Point mutations in a nanobody designed against Legionella excisionase

The target was excisionase from Legionella, with the sequence: MTKEQYFSREHPRYIPVPNWDIHYEWPSKSALRNLIFHKKTNGFDKVVVKVGKRVLINEAAFFEWVANQGKGV

The starting nanobody, numbered sequentially like the target, was: EVQLVESGGGLVQPGGSLTLSCAASGSISSAPLMAWYRQAPGKKRELVAGIFSSGTAFYADSVKGRFTISRDNAKNSVYLQMNSLRAEDTAVYYCAVAENLNAPLDHWGQGTLVTVSS

Backbone model:
């Protein structure tokens, strides 16, 4: 099976921002921090979760954010 | 500048198969993300599948098990193998590319039409 399942809502994975590049090549950690900085205007407010000082990416929400790219362009 | 050219669309019967291709050209070395989206008449554009330069792929639930995304990094090309096609797969299919690690999905092709009809 060559496919991977990224739209699962049953068991969400949360990835710390510093660890993102262990899992995925894109976006860079710098670009990701920029998306988080502008989260109120780019939809990333639904993607990021803060737990104490830790900033985590909800992996499933990230791919939903990717799925919504290009709308209105 | 990056140019994307899709090909392989056409008319196919339900249950049939089709392979879409997209070639990226111009000032691009290796796209970290290439993806296929589709838009049916009267509907919003939706993600079909994406693939990272590593070969790691992800799919919309509606196409899992039927569609396979692949890429050829040497040719800067991405492919979508569509099997077990259904009427609801009828759409214009778009190739999309992030040109580098810091870029969004800013490059889109003109689209290729897939019609699934008996």
């Amino acid at each position: 099976m060559t496919k991977e399942q990224y739209f699962s809502r049953e068991h969400p994975r949360y990835i710390p921002v510093p660890n993102w590049d262990i899992h995925y090549e894109w976006p860079s950690k710098s670009a990701l921090r920029n998306l988080i900085f502008h989260k109120k205007t780019n939809g990333f407010d639904k993607v990021v979760v803060k737990v104490g000082k830790r900033v985590l990416i909800n992996e499933a929400a990230f791919f939903e954010w990717v799925a919504n790219q290009g709308k209105g362009v | 500048e990056v140019q994307l050219v899709e090909s392989g669309g056409g008319l196919v019967q339900p249950g049939g198969s089709l392979t879409l291709s997209c070639a990226a050209s111009g000032s691009i070395s290796s796209a970290p993300l290439m993806a296929w989206y589709r838009q049916a008449p009267g509907k919003k554009r939706e993600l079909v599948a994406g693939i990272f330069s590593s070969g790691t792929a992800f799919y919309a639930d509606s196409v899992k098990g039927r569609f396979t995304i692949s890429r050829d990094n040497a040719k800067n090309s991405v492919y979508l193998q569509m099997n077990s096609l259904r009427a609801e797969d009828t759409a214009v299919y778009y190739c999309a590319v992030a040109e580098n690690l810091n870029a969004p999905l800013d490059h889109w092709g003109q689209g290729t039409l897939v019609t699934v009809s008996s």

All structures and judgements of binding described here came from prediction, not from measurement.

Once Tyr59 to His was introduced in CDR2, the nanobody was predicted to bind about as before. Tyr59 had only grazed target Glu4, whereas His59 lay against target Tyr6 and formed backbone-to-backbone hydrogen bonds with Gln5 and Phe7. Binder Phe52 also gained contact with target Glu25, while binder Trp108 lost target Gln69. The contacts did not explain why the extra bonds brought no benefit, and the starting design remained the running best.

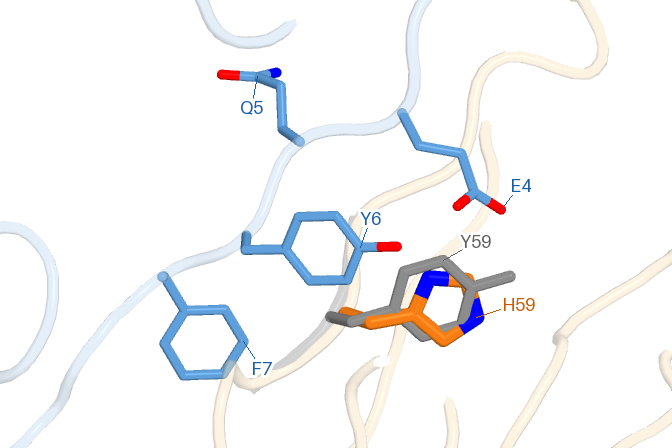
Tyr59 to His beside target Glu4, Gln5, Tyr6 and Phe7, with the old side chain gray, the new one orange and target residues blue. Only one of the repeated predictions is pictured each time, with dashes for its possible hydrogen bonds; some don't hold up in repeat predictions, and the text doesn't count them.

When Phe52 to Glu was made in CDR2, predicted binding was far better. The phenyl ring had rested against target Tyr24, Trp26 and Phe63. Glutamate touched Tyr24 and Glu25 and hydrogen-bonded to the target backbone at Glu25 and Trp26, which a phenyl ring cannot do. The nanobody also shifted: its Tyr37 moved its hydrogen bond from the backbone of target Val66 to that of Phe63, its Lys44 formed a salt bridge with target Glu64, and its Arg45 replaced Leu47 against target Ala67. Together these changes apparently outweighed the repulsion expected from target Glu25. This mutant became the running best.

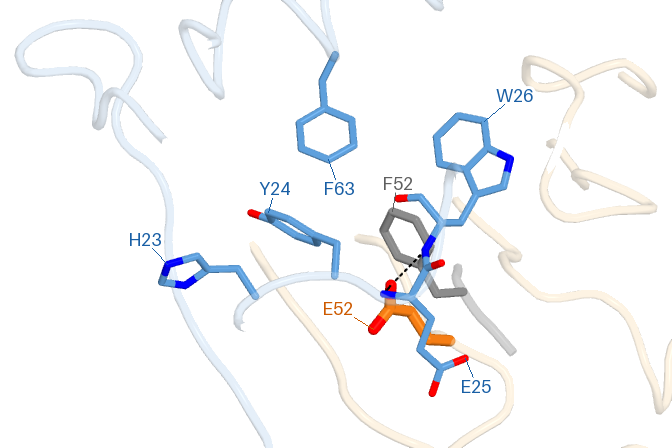
Phe52 to Glu beside target Tyr24, Glu25, Trp26 and Phe63.

Incorporating Leu105 to Ile in CDR3 sharply reduced predicted affinity. Leucine had lain against target Trp26 and Val66, but the mutant could not be placed reliably on the target. Since the two side chains differ mainly in where they branch, this hydrophobic patch seemed sensitive to shape.

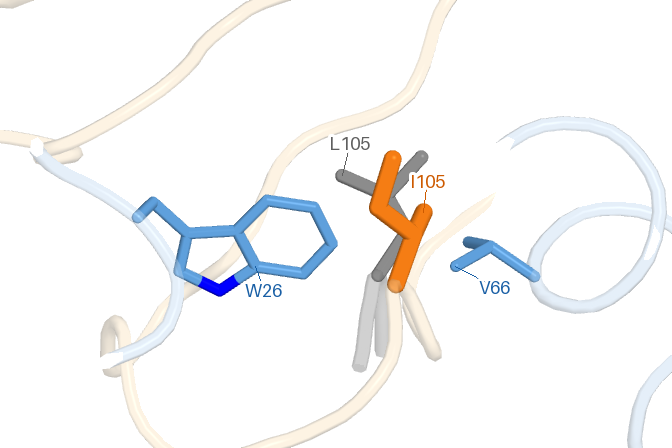
Leu105 to Ile, overlaid beside target Trp26 and Val66.

Once Glu52 to Arg was introduced, the nanobody was expected to bind far more loosely. Glutamate had bonded to the backbone of target Glu25 and Trp26, and with arginine no dependable complex emerged. Although a positive charge might have seemed a good partner for Glu25, the position probably needed a hydrogen-bond acceptor for the backbone amides, which neither arginine nor phenylalanine supplies.

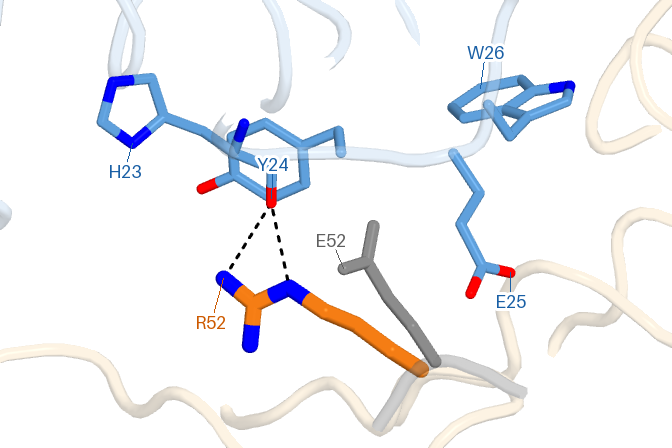
Glu52 to Arg beside target His23, Tyr24, Glu25 and Trp26.

When Leu105 to Lys was made, computed binding was far poorer, and the nanobody's placement became uncertain. Putting a charge where leucine had met target Trp26 and Val66 would plausibly strip it of water without offering it a partner. Like isoleucine, lysine also lacked leucine's shape.

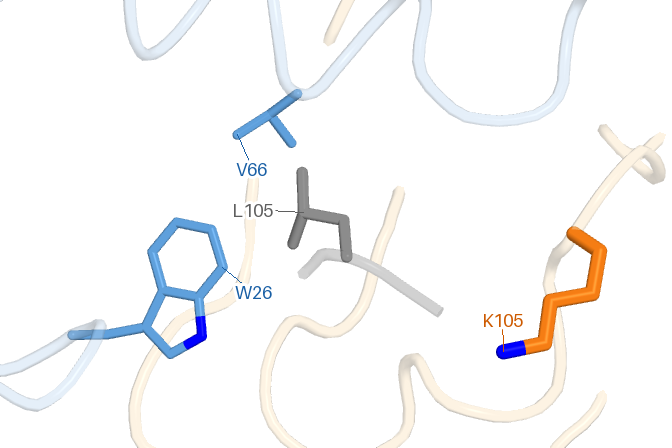
Leu105 to Lys, overlaid beside target Trp26 and Val66.

Incorporating Ala98 to Tyr in CDR3 was predicted to reduce affinity greatly. The alanine methyl group had touched target Trp26, and the mutant had no well-defined bound arrangement. With several binder residues already gathered around that tryptophan, there was probably no room for another ring.

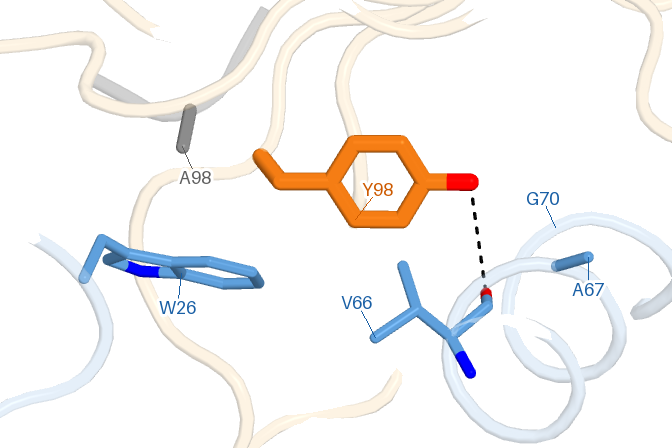
Ala98 to Tyr beside target Trp26, Val66, Ala67 and Gly70.

With Asn102 to Lys in CDR3, the modelled nanobody bound far more loosely. Asparagine had hydrogen-bonded to target Ser28. The mutant sat differently on the target, with lysine against His38 and its backbone bonded to Thr41 and Asn42. The long, charged side chain apparently could not stand in for the short amide, and the new contacts did not compensate.

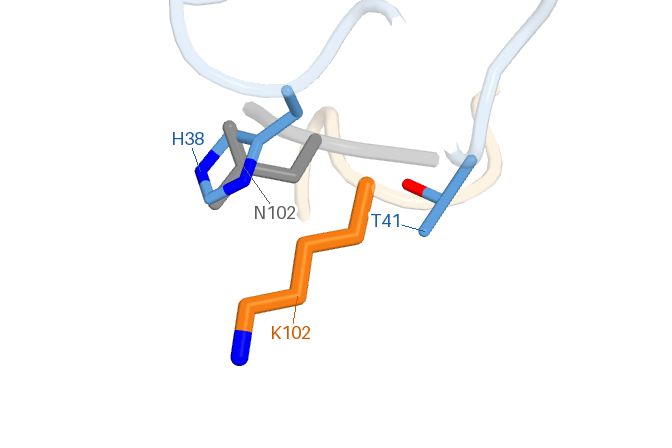
Asn102 to Lys, overlaid beside target His38 and Thr41.

When Phe58 to Ser was made in CDR2, binding was expected to be far poorer. The ring had nestled among target Gln5, Phe7, Tyr24 and Phe63, whereas serine gave no trustworthy complex. A small polar side chain presumably left this largely aromatic patch uncovered.

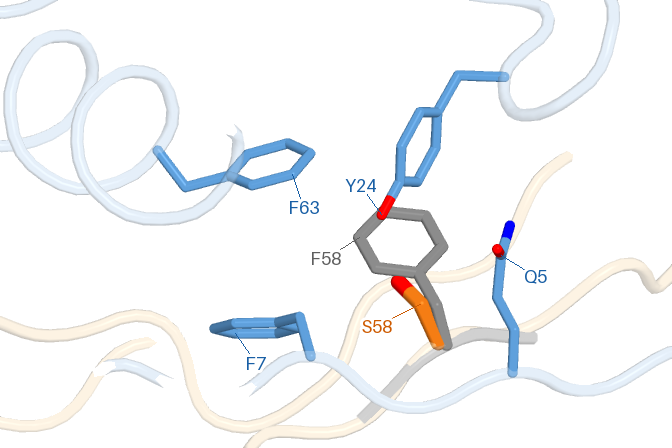
Phe58 to Ser, overlaid beside target Gln5, Phe7, Tyr24 and Phe63.

Incorporating Phe58 to Val boosted predicted affinity. Valine touched the same four target residues, so the contacts alone did not account for the gain. It may have supplied the hydrophobic surface that serine lacked while fitting more easily than phenylalanine, and its β-branching suits an extended backbone. The design carrying Glu52 and Val58 became the running best.

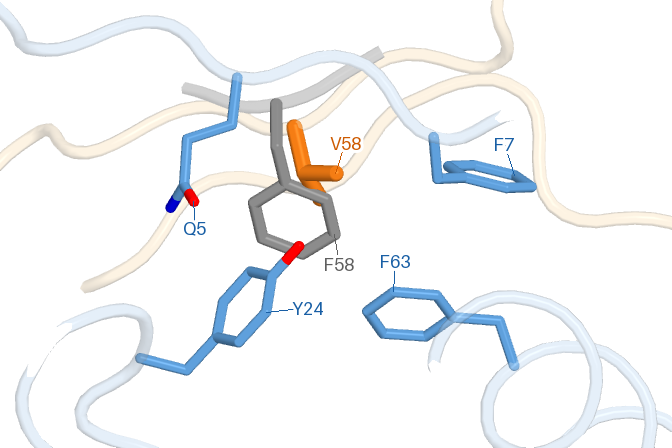
Phe58 to Val beside target Gln5, Phe7, Tyr24 and Phe63.

Once Pro104 to Leu was introduced in CDR3, the nanobody was predicted to bind more loosely. Proline had only brushed target Trp26, while leucine pressed against both Trp26 and Trp65, and the backbone of binder Ser53 gained a bond to target Glu25. However, binder Thr56 and Val58 lost contact with target Lys3 and Phe63, respectively, and binder Tyr59 lost its backbone bond with target Phe7. Closer packing in CDR3 thus seemed to come at the expense of CDR2.

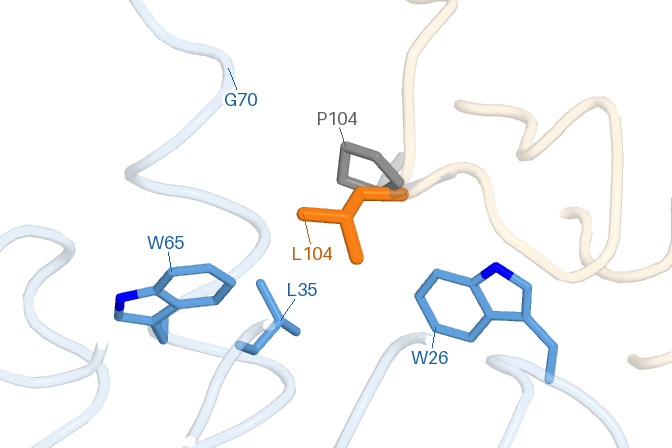
Pro104 to Leu beside target Trp26, Leu35, Trp65 and Gly70.

When Thr56 to Arg was made in CDR2, computed binding was far poorer. Threonine had leaned on target Lys3; arginine instead hydrogen-bonded to the backbone of target Ile22 and His23, and binder Val58 parted from target Phe63. The new bonds may have been made at the cost of the neighbouring packing.

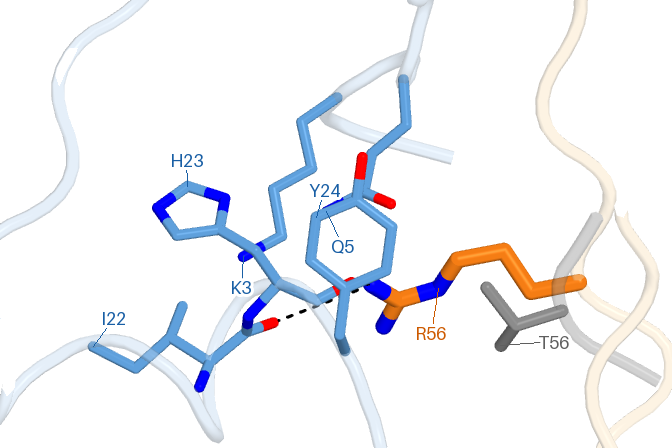
Thr56 to Arg beside target Lys3, Ile22 and His23.

Incorporating Ala103 to Ser in CDR3 greatly lowered expected affinity and left the binding mode unresolved. Alanine had bonded to target Trp26 through its backbone, which serine could also do, so that contact offered no explanation. The added hydroxyl might have favored another loop conformation.

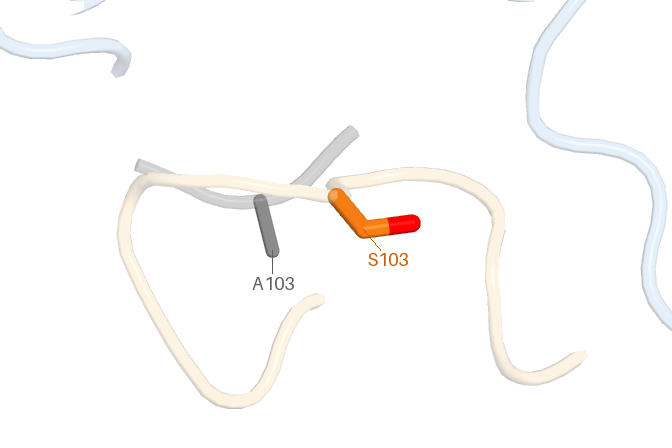
Ala103 to Ser in overlay, with no target residue near enough to be drawn.

With Leu101 to Pro in CDR3, the nanobody was predicted to bind far more loosely. Leucine had packed against target Trp26 and paired its backbone with that of Ser28, but the mutant found no reliable position. Proline lacks both leucine's reach and an amide hydrogen, and it constrains the backbone, so it could have upset either interaction.

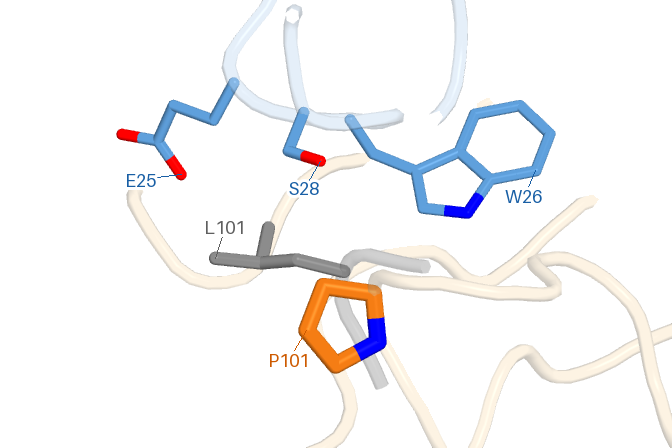
Leu101 to Pro, overlaid beside target Glu25, Trp26 and Ser28.

When Asn102 to Asp was made, predicted binding was far poorer, with no convincing complex. In the running best, asparagine bonded to target Ser28 and touched Ala31. Aspartate is nearly the same size but is charged, and its side chain cannot donate a hydrogen bond. Taken with the lysine mutant, this suggested a preference for a short, neutral amide.

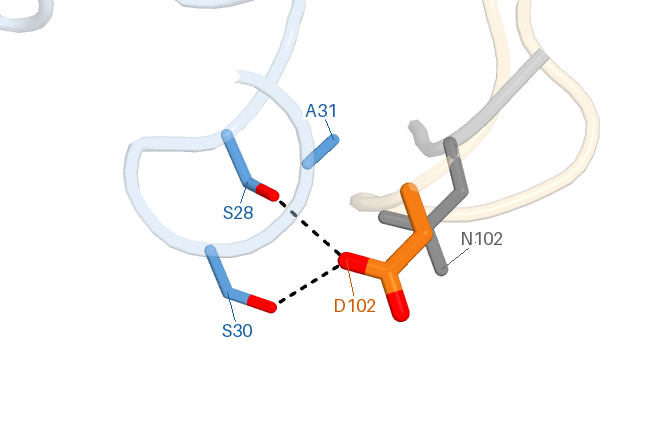
Asn102 to Asp beside target Ser28, Ser30 and Ala31.

Incorporating Leu101 to Gly sharply reduced computed affinity. Leucine's contacts with target Trp26 and Ser28 disappeared, and glycine made no lasting ones. Binder Asn102 also lost target Ser28 and Ala31, and binder Ser53 lost its bond to target Glu25. Since both rigid proline and flexible glycine fared badly, the leucine side chain probably helped to anchor the loop.

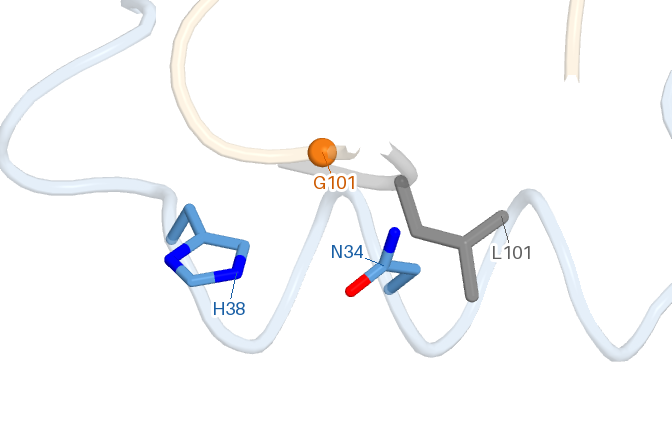
Leu101 to Gly, overlaid beside target Asn34 and His38.

Once Leu33 to Phe was introduced in CDR1, the nanobody was expected to bind much as before. Both side chains lay against target Trp26, although binder Asn102 lost its contact with target Ala31. The position appeared to tolerate a larger hydrophobic group without profiting from it, and leucine was kept.

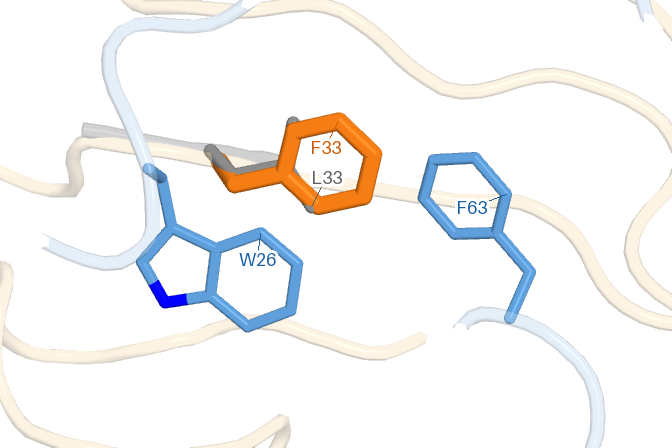
Leu33 to Phe beside target Trp26 and Phe63.

When Pro32 to Ala was made in CDR1, modelled binding was far poorer. The proline ring had rested on target Trp26, and without it the bound arrangement was uncertain. Alanine probably gave up both packing surface and the stiffness that held the loop in place.

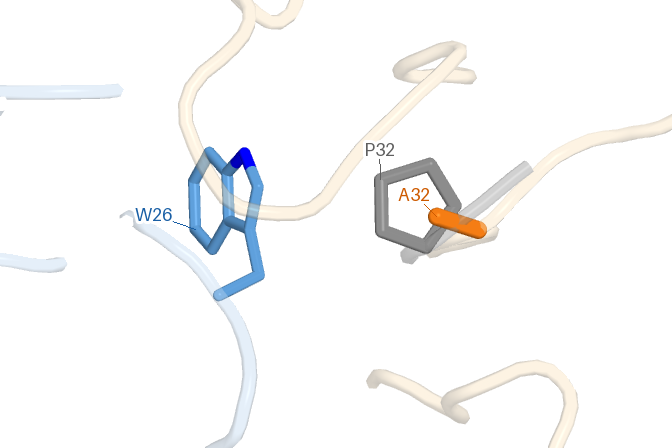
Pro32 to Ala, overlaid beside target Trp26.

Incorporating Ala57 to Thr in CDR2 was predicted to reduce affinity greatly. Alanine had formed backbone-to-backbone hydrogen bonds with target Lys3 and Gln5, whereas the mutant could not be positioned with confidence. The branched side chain may have kept the two backbones from approaching closely enough to pair.

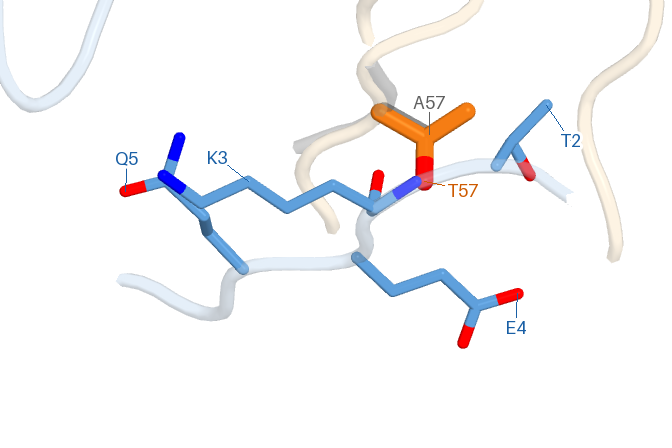
Ala57 to Thr, overlaid beside target Thr2, Lys3, Glu4 and Gln5.

The best design overall carried Phe52 to Glu and Phe58 to Val, and was predicted to bind far better than the starting nanobody, with a confidently modelled interface. Its sequence was: EVQLVESGGGLVQPGGSLTLSCAASGSISSAPLMAWYRQAPGKKRELVAGIESSGTAVYADSVKGRFTISRDNAKNSVYLQMNSLRAEDTAVYYCAVAENLNAPLDHWGQGTLVTVSS

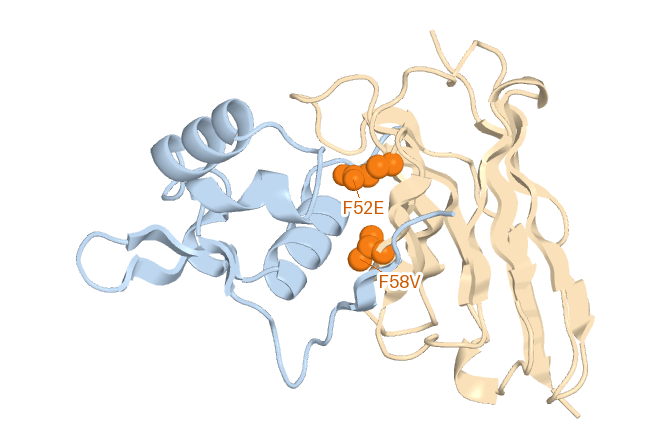
The final complex, with the target pale blue, the binder pale orange and the side chains that differ from the start as orange spheres.

Taken together, the predictions favored a binder that surrounded target Trp26 with closely fitted nonpolar side chains: proline at 32, a small alanine at 98, leucines at 101 and 105, and leucine or phenylalanine at 33. Along the same target loop, they favored an acceptor, binder Glu52, for the backbone of Glu25 and Trp26, and a neutral amide, binder Asn102, for Ser28. In a second region, the backbones of binder Ala57, Tyr59 and Asp61 paired with target Lys3, Gln5 and Phe7, while a compact hydrophobic residue, binder Val58, covered target Phe7, Tyr24 and Phe63. Framework Tyr37 and Lys44 added polar links to the target helix at Phe63 and Glu64.

The predictions disfavored added bulk at binder positions 56, 57, 98, 103 and 104, charge at 102 or 105, arginine at 52 and serine at 58. Even conservative exchanges near target Trp26 could be costly, and new contacts did not improve computed binding when they came with losses along CDR2.